# Nanobody variants against a Flammeovirga STAS/SEC14 domain-containing protein

The target is a STAS/SEC14 domain-containing protein from Flammeovirga.

Target sequence: MEYELVYQSEYITNFWNAPNKILRTIWTTPISMPEEVYRQEVLSHLDITQKYAPQGMLVDSKNAYYNVMPETQDWINQKFVGVVADIGLTKVAWIVSEDFFAQISFDQFIDDAKDQQALKIQYFTNNEEAIEWLLK

Starting nanobody, numbered sequentially rather than by an antibody scheme: QVQLQESGGGLVQSGGSLRLSCAASRNILSKFTFGWYRQAPGNQRELVASIFSDGSTKYVDSVKGRFTISRDIAENTVYLQMNSLNPEDTAVYYCKGKRITPDEVDEYWGKGTQVTVSS

Predicted complex (target, then binder):
Amino acid sequence: MEYELVYQSEYITNFWNAPNKILRTIWTTPISMPEEVYRQEVLSHLDITQKYAPQGMLVDSKNAYYNVMPETQDWINQKFVGVVADIGLTKVAWIVSEDFFAQISFDQFIDDAKDQQALKIQYFTNNEEAIEWLLK
Amino acid sequence: QVQLQESGGGLVQSGGSLRLSCAASRNILSKFTFGWYRQAPGNQRELVASIFSDGSTKYVDSVKGRFTISRDIAENTVYLQMNSLNPEDTAVYYCKGKRITPDEVDEYWGKGTQVTVSS
């Protein structure tokens, strides 16, 4: 698959695959960074998501070390819901570390399928499996 | 692996200038993003300036207009020209190189160089 680099900052990098309408976002955040800078990067990610209107997204957070507080997570979820409602997004593959992956299989609050969205979200530790799932 | 070596640090009077260099052990400048970071004692390391693989640059507000990041691809070297220095610029300055592809993130840090600005 060929990807076009469509956005890059110090903290996020976005690749676009036009044939399959996949937006691939790699987060590379340090453990410590200003909260307001983090929120601006989230808004940039959502703006790009709305601009490209992907059918599928891959969010790679393996190197995303910034600790997102619960209030910020709620804020992100609220903004994301607004964007999803405006586009034809059907699947999000979220790439996480193996340690984090073990934790989310325990915690049901991450399962957005119960929250009245038609969107499917699935977690992976492997890019190839995530892409295969997105292309189904 | 890639090794990064900073040089050009030292003691300078307020209002003065320094030029930092970051030499890469391989010819990687056209494929990597480079950044200068700084860390004062007791503080978190902070981004100062970035130069992306396409040559575009970005600066934090506190150094805009005073600092210039640049590169010489043929010499495998990234530079930080620091002008109008003040005591608040005193820190260890680190060079960071990063390459991001859809499948891989590679990141390398230099060892740092001390910059001290006297009043």

All structures and changes in binding described here come from computational prediction, not from laboratory measurement.

## T33L+I100N

The variant T33L+I100N was predicted to bind far worse than the starting nanobody. In the binder, Thr33 of CDR1 had only grazed target Gln8, whereas Ile100 of CDR3 had rested against target Thr13 and Ile26. The variant could not be placed reliably on the target, so its contacts were unknown. Putting a polar amide beside a hydrophobic isoleucine was a plausible cause, although Leu33 may have contributed. The starting design was kept.

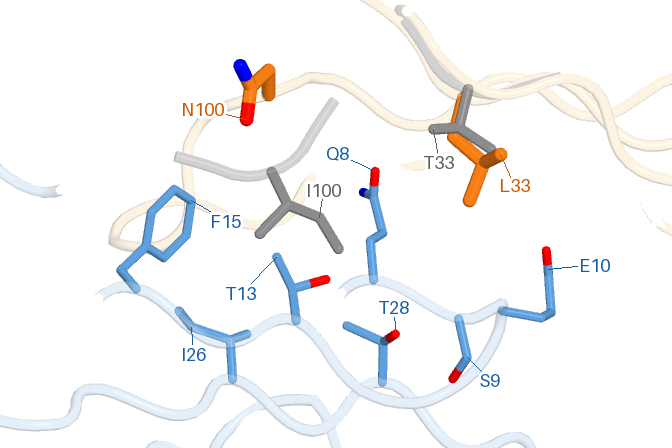
T33L+I100N laid onto the earlier design's pose near target Gln8, Thr13 and Ile26, with old side chains gray, new ones orange and target residues blue. Dashes in these pictures mark polar contacts in a single prediction; the discussion ignores those that don't recur across predictions.

## S53D+T101D+D103E

Together, S53D+T101D+D103E were predicted to diminish binding. The binder's CDR2 position 53 gained a faint contact with target Gln8. In CDR3, Asp101 skimmed target Phe15 and Ile26 as threonine had, and Glu103 preserved the salt bridge to target Arg24. These contacts did not explain the decline, though a new charge near hydrophobic side chains may have been unfavorable. None of the replacements was retained.

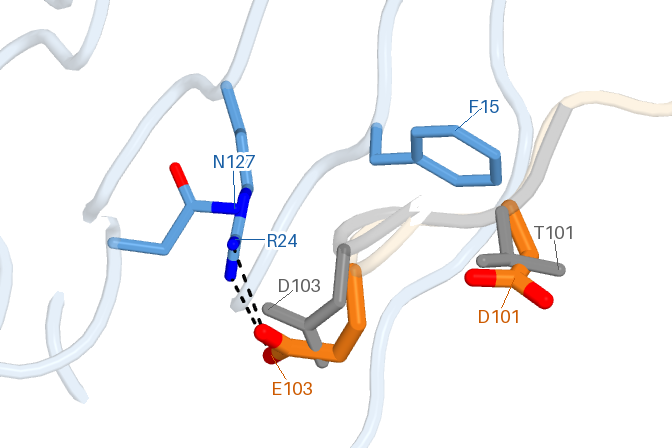
T101D and D103E with target Phe15, Arg24 and Asn127.

## I100N+V105Q

I100N+V105Q was expected to be a much weaker binder than the starting design, and no dependable complex emerged. Both replacements exchanged a branched hydrocarbon in CDR3 for an amide. Binder Ile100 had lain against target Thr13 and Ile26, and binder Val105 against target Thr28 and Asn63. Amides are costly to shield from water unless they find hydrogen-bond partners. The recurrence of I100N cast suspicion on it without clearing V105Q, and both were dropped.

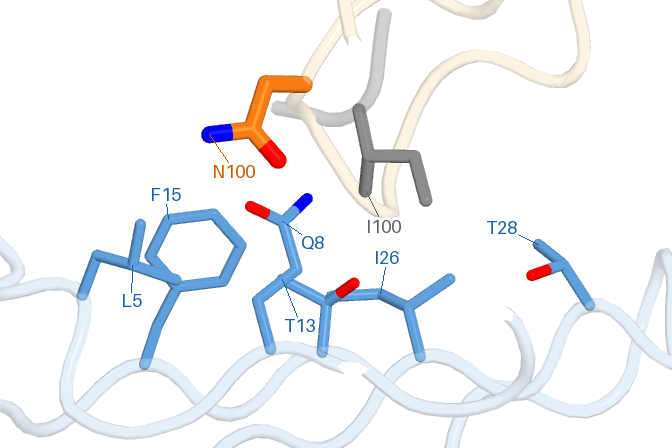
I100N laid onto the earlier design's pose beside target Thr13, Phe15, Ile26 and Thr28.

## K98Q+E107Q

The CDR3 pair K98Q+E107Q was predicted to improve binding. Binder Lys98 had formed both a salt bridge with target Glu10 and a hydrogen bond to its backbone. Glutamine gave up the salt bridge but kept the backbone bond. Binder Gln107 lightly touched target Thr28, where glutamate had made no steady contact, and framework Tyr37 gained packing against target Glu10.

Because binder Lys96 already paired with that glutamate in the starting design, a second positive charge may have been dispensable. The contributions of the two replacements could not be separated, and both entered the best design so far.

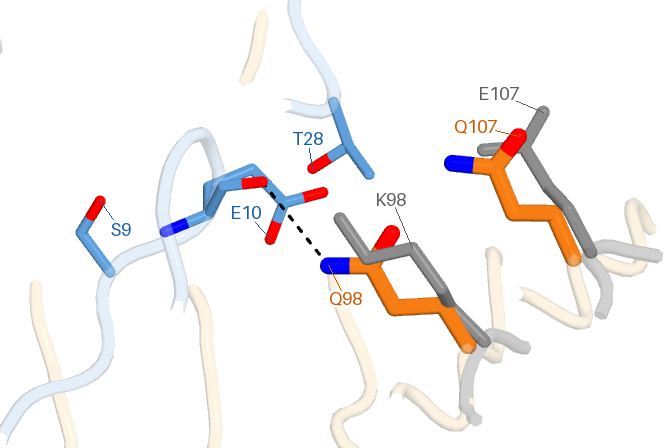
K98Q+E107Q with target Ser9, Glu10 and Thr28.

## I100V+E104D

Shortening two CDR3 side chains with I100V+E104D was predicted to boost binding further. Binder Val100 stayed against target Thr13 and Ile26 but gave up the contact that isoleucine had with target Thr28 in the preceding design. Binder Gln98 now leaned on that threonine instead. Position 104 had no lasting target contact as either acid.

Valine retains the branched, nonpolar character of isoleucine with one carbon fewer, so it may have preserved the useful packing while making room for a neighbor. An indirect effect of Asp104 on the loop was also possible. Both replacements were carried forward.

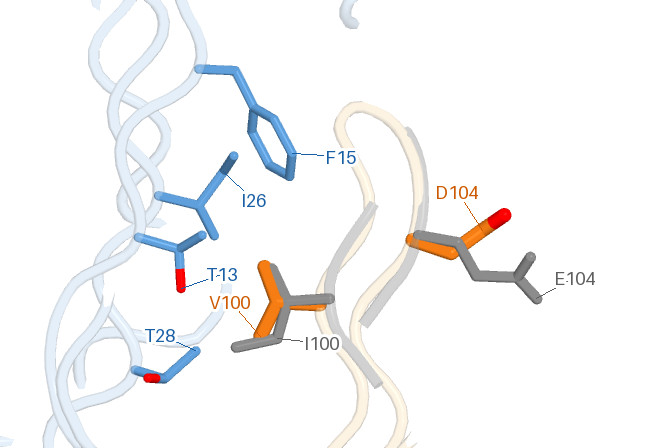
I100V+E104D with target Thr13, Phe15, Ile26 and Thr28.

## S50N+S53P+T101V

With S50N+S53P+T101V, the nanobody was expected to be a stronger binder. In CDR2, Asn50 maintained the hydrogen bond that serine had made to target Glu10, and Pro53 came into slight contact with target Gln8. In CDR3, Val101 remained at the margin of target Phe15 and Ile26.

The contacts changed too little to account for the gain. Proline may have steadied CDR2, or exchanging the threonine hydroxyl for a methyl may have suited the hydrophobic surroundings. All three replacements became part of the best design so far.

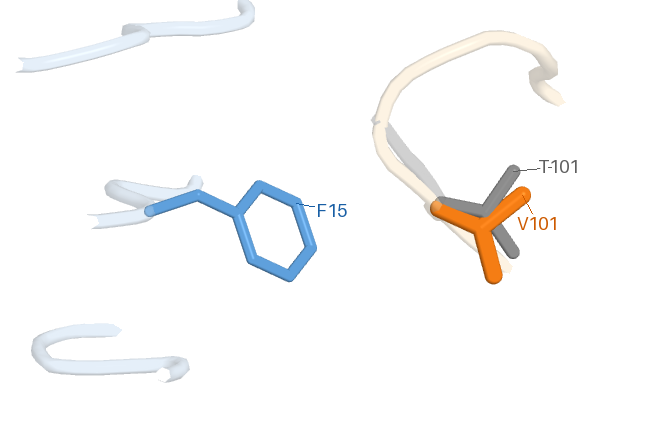
T101V beside target Phe15.

## N50A+K58F

The CDR2 replacements N50A+K58F were predicted to impair binding severely, leaving the nanobody without a credible docking position. Binder Asn50 had hydrogen-bonded to target Glu10, while binder Lys58 had only brushed target Tyr7, Gln8 and Ser9. An alanine side chain cannot donate a hydrogen bond, so the glutamate may have lost a needed partner. The bulky Phe58 could also have interfered. The variant was set aside.

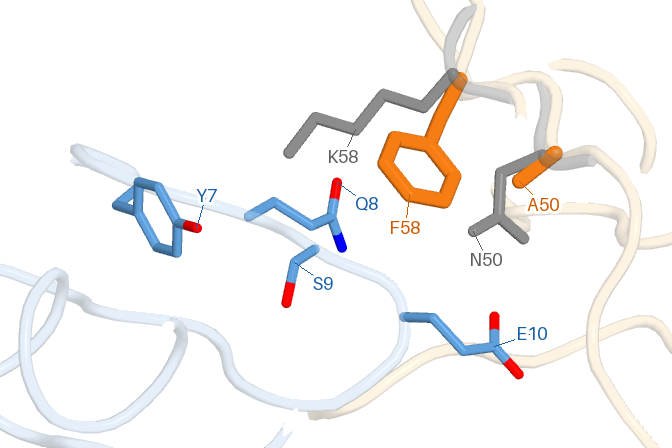
N50A+K58F laid onto the earlier design's pose near target Tyr7, Gln8, Ser9 and Glu10.

## F52I+Q98L+D103E

A large drop in predicted binding followed F52I+Q98L+D103E. In CDR2, Phe52 had covered target Gln8 and Ser9, but isoleucine held no steady contact. Binder Leu98 sat against target Glu10 without the backbone hydrogen bond that glutamine had supplied. Binder Glu103 kept the salt bridge to target Arg24 and added a hydrogen bond to target Asn127. That addition apparently could not offset the losses around target residues 8 to 10, and the variant was not kept.

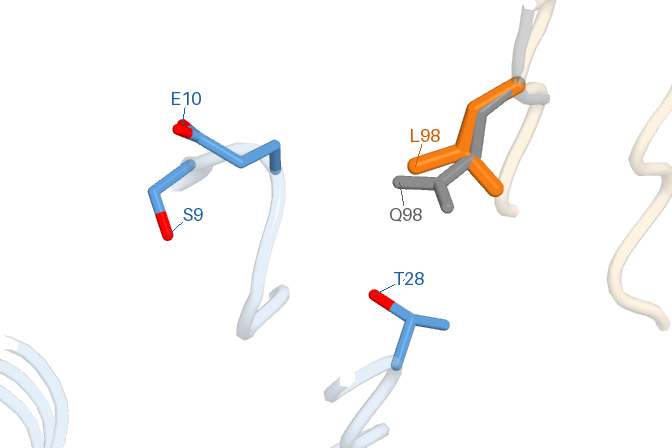
Q98L with target Ser9, Glu10 and Thr28.

## V100Q+D103Y

V100Q+D103Y was predicted to bind much worse than the best design so far and yielded no trustworthy arrangement of the two proteins. Binder Gln100 put another amide where valine had met target Thr13 and Ile26. Binder Tyr103 removed the negative charge that had paired with target Arg24. Either change could have loosened CDR3, and neither was adopted.

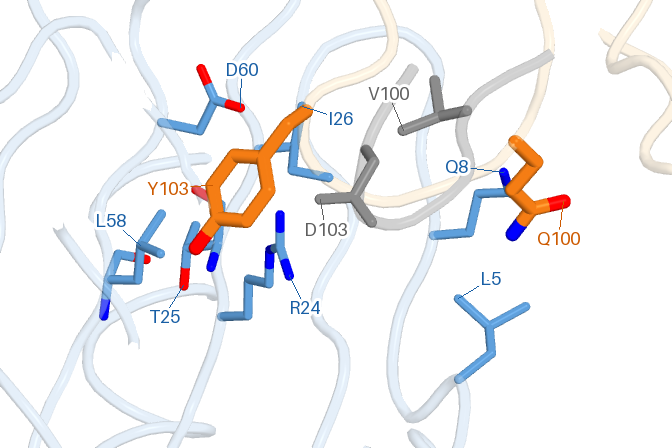
V100Q+D103Y laid onto the earlier design's pose near target Leu5, Gln8, Arg24 and Ile26.

## V100N+V101I+Q107L

The three CDR3 replacements V100N+V101I+Q107L were predicted to diminish binding sharply. Binder Asn100 remained against target Thr13 and Ile26 and even hydrogen-bonded to the threonine. Binder Ile101 stayed peripheral to target Phe15 and Ile26, and Leu107 lost the faint contact with target Thr28.

The surrounding interface shifted as well. Binder Gln98 traded its bond to the target Glu10 backbone for one to target Thr28. Binder Tyr37 and Val105 lost their packing with target Glu10 and Asn63, respectively, while binder Thr33 bonded to target Gln8 and binder Asn50 pressed against target Glu10. The new interactions seemed a poor exchange for the old arrangement, and the variant was discarded.

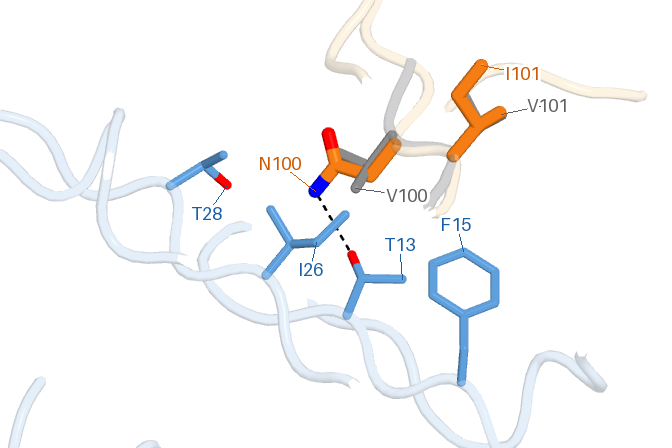
V100N and V101I with target Thr13, Phe15, Ile26 and Thr28.

## F52Y+Q107R

The nanobody carrying F52Y+Q107R was expected to be a far weaker binder. Whereas binder Phe52 had fitted against target Gln8 and Ser9, tyrosine only skirted target Ser9 and Glu10. Binder Arg107 made glancing contacts with target Thr28, Asn63 and Tyr65.

In the framework, Tyr37 and Leu47 lost their packing with target Glu10 and Tyr11, respectively, and in CDR3, Gln98 lost its bond to the target Glu10 backbone. The added hydroxyl may have disturbed the fit along this target loop, though Arg107 could have shared responsibility. Neither replacement was kept.

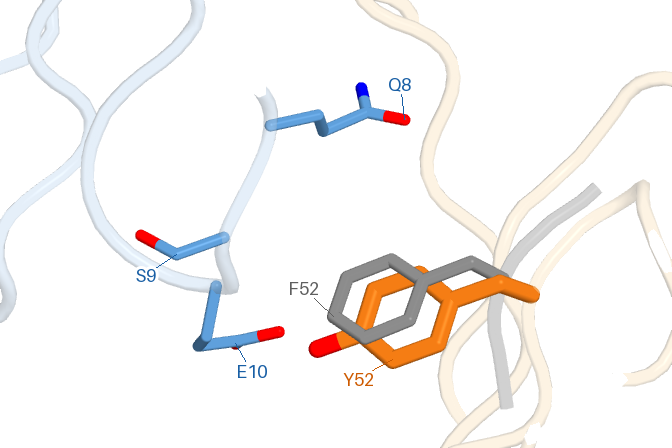
F52Y beside target Gln8, Ser9 and Glu10.

## T33N+F52Y

T33N+F52Y was also predicted to impair binding greatly. Binder Asn33 retained a slight contact with target Gln8 but not with Glu10, and binder Tyr52 again sat loosely over the target loop. Binder Lys58 gained a salt bridge to target Glu10, yet binder Tyr37 lost both its hydrogen bond and its packing there, and binder Leu47 parted from target Tyr11. Similar framework losses in both Tyr52 variants suggested that the hydroxyl was poorly accommodated. The best design so far was unchanged.

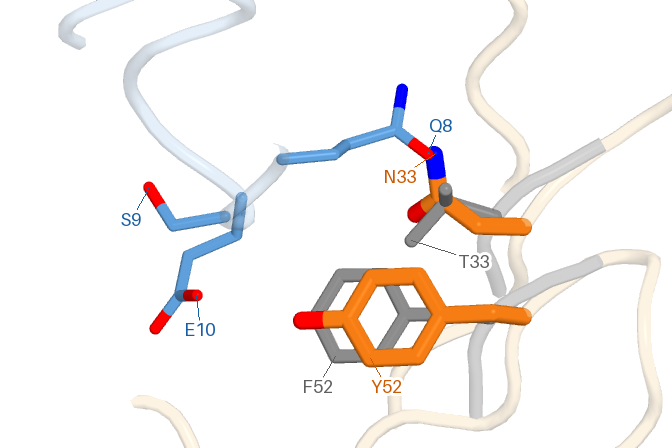
T33N+F52Y with target Gln8, Ser9 and Glu10.

## P102F+V105Y

Introducing two aromatic rings into CDR3 with P102F+V105Y was predicted to make binding far worse, and the complex could not be modelled with confidence. Binder Pro102 had nestled against target Tyr3, Phe15 and Arg24, with a backbone hydrogen bond to the arginine. Binder Val105 had rested on target Thr28 and Asn63. The rings may have been too large for these sites, and losing proline may have relaxed a useful bend. Both original residues stayed.

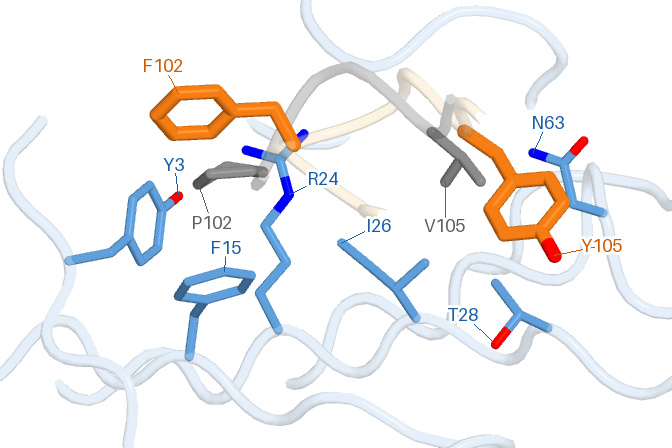
P102F+V105Y laid onto the earlier design's pose near target Tyr3, Phe15, Arg24, Thr28 and Asn63.

## K96N+Q98K+D103E

The combination K96N+Q98K+D103E was expected to give a weaker binder. In CDR3, Asn96 lost the salt bridge to target Glu10 and scarcely reached it. The restored binder Lys98 supplied its own salt bridge to that glutamate, kept the backbone bond, and both hydrogen-bonded to and lay against target Thr28. Binder Glu103, however, now only grazed target Arg24 and Asn127. A charge at 98 may not have substituted fully for one at 96, or the lost pairing with target Arg24 may have mattered more. The variant was not carried forward.

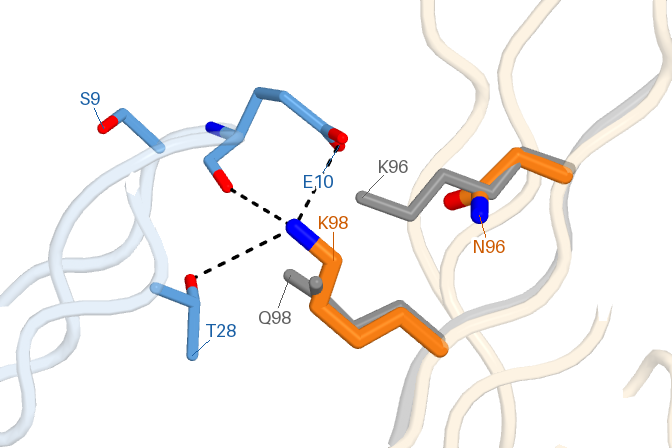
K96N and Q98K with target Ser9, Glu10 and Thr28.

## N50K+P53D

For N50K+P53D, predicted binding fell steeply, and no reliable binding geometry was found. In CDR2, Asn50 had bonded to target Glu10 and Pro53 had lightly met target Gln8. Although lysine complements glutamate in charge, it may have been too long for a site that accommodated serine and asparagine. Asp53, which had also appeared in an earlier variant predicted to bind worse, was another possible cause. Both replacements were dropped.

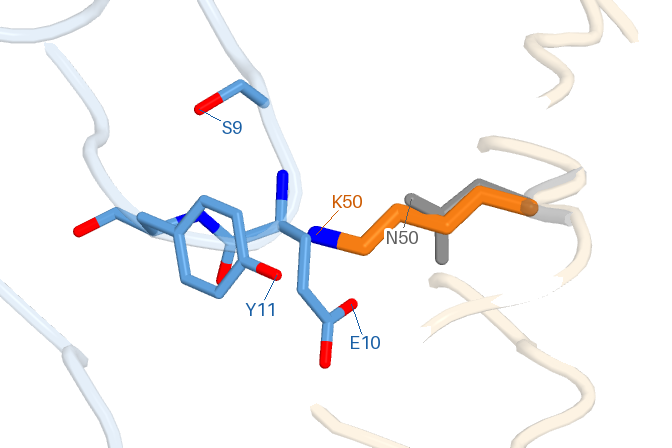
N50K laid onto the earlier design's pose beside target Ser9, Glu10 and Tyr11.

## T33K+P53N

T33K+P53N was predicted to diminish binding. Both binder positions exchanged marginal contacts for hydrogen bonds, Lys33 to the backbone of target Ser9 and Asn53 to target Gln8. Meanwhile, binder Leu47 lost contact with target Tyr11, and binder Gln98 lost its bond to the target Glu10 backbone. The new bonds may have drawn the target loop away from its established partners. The binder kept Thr33 and Pro53.

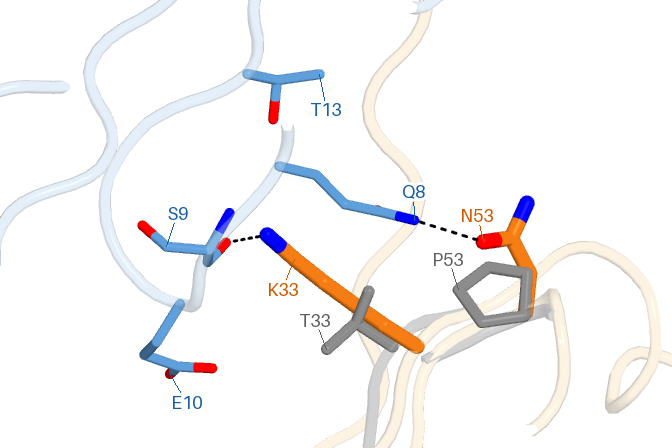
T33K+P53N with target Gln8, Ser9, Glu10 and Thr13.

## K58R+K96R+Q107R

With K58R+K96R+Q107R, the nanobody was predicted to bind worse. Binder Arg58 exchanged slight contacts with target residues 7 to 9 for a salt bridge to target Glu41. Binder Arg96 preserved the salt bridge to target Glu10, and Arg107 skimmed target Thr28, Asn63 and Tyr65. Binder Gln44 gained a hydrogen bond to target Ser32 and binder Asn50 gained packing with target Glu10, but binder Gln98 again lost its backbone bond. That loss may have outweighed the gains, although the contacts offered no clear explanation. The arginines were not retained.

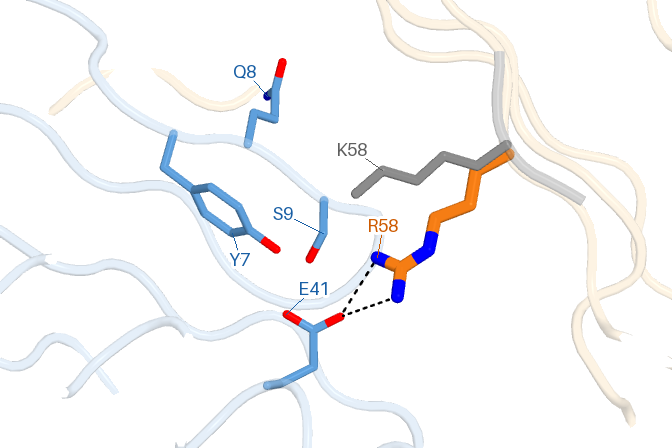
K58R with target Tyr7, Gln8, Ser9 and Glu41.

## Q98N+P102Q

The CDR3 pair Q98N+P102Q was expected to produce a much weaker binder, and its placement on the target was uncertain. Asparagine is one methylene shorter than glutamine, so binder Asn98 may have fallen short of the target Glu10 backbone. Binder Gln102 put a flexible polar chain where proline had fitted against target Tyr3, Phe15 and Arg24. The two effects could not be distinguished, and neither replacement was kept.

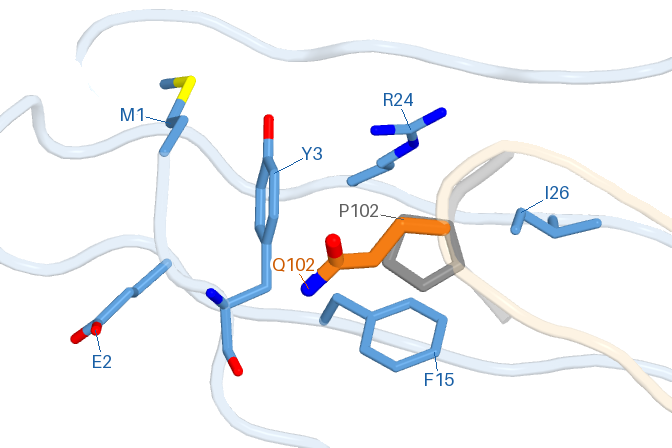
P102Q laid onto the earlier design's pose near target Tyr3, Phe15, Arg24 and Ile26.

## The resulting design

The best design overall carried S50N+S53P+K98Q+I100V+T101V+E104D+E107Q. It was predicted to bind far better than the starting nanobody, and its interface was modelled with confidence.

Final sequence: QVQLQESGGGLVQSGGSLRLSCAASRNILSKFTFGWYRQAPGNQRELVANIFPDGSTKYVDSVKGRFTISRDIAENTVYLQMNSLNPEDTAVYYCKGQRVVPDDVDQYWGKGTQVTVSS

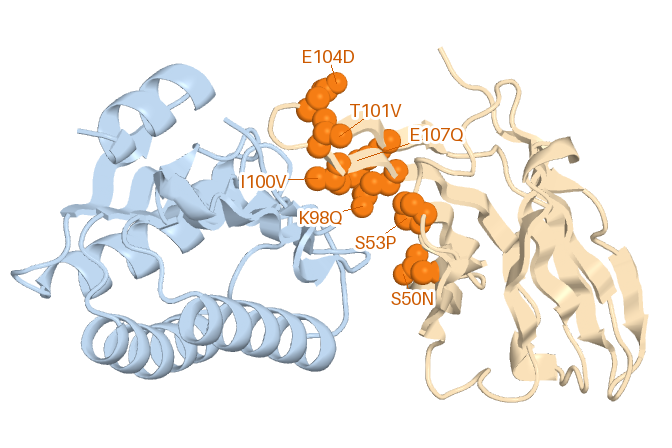
The whole final complex, with the target pale blue, the binder pale orange and side chains that differ from the start shown as orange spheres.

## What the predictions favored

Because replacements were always made in groups, the preferences at individual positions were inferences. The predictions favored surrounding target Glu10 with well-fitted partners from the binder: hydrogen bonds from Tyr37 and a compact polar residue at 50, a salt bridge from Lys96, and a backbone bond from a long donor at 98, with glutamine in the best design. Binder Phe52 covered target Gln8 and Ser9, while framework Leu47 lay against target Glu10 and Tyr11, and Gln44 against target Ser32.

Along the target's strands, the predictions favored compact nonpolar residues in CDR3. These were valine or isoleucine at 100 against target Thr13 and Ile26, Pro102 against target Tyr3, Phe15 and Arg24, and Val105 against target Thr28 and Asn63. Binder Asp103 supplied the charge opposite target Arg24, and no variant with the longer glutamate improved predicted binding.

The changes to avoid in the binder, on these predictions, were amides at 100, tyrosine or isoleucine at 52, alanine or lysine at 50, leucine or asparagine at 98, and aromatic or amide side chains at 102 and 105. Extra hydrogen bonds and salt bridges did not improve predicted binding when they came at the expense of the established fit around target Glu10.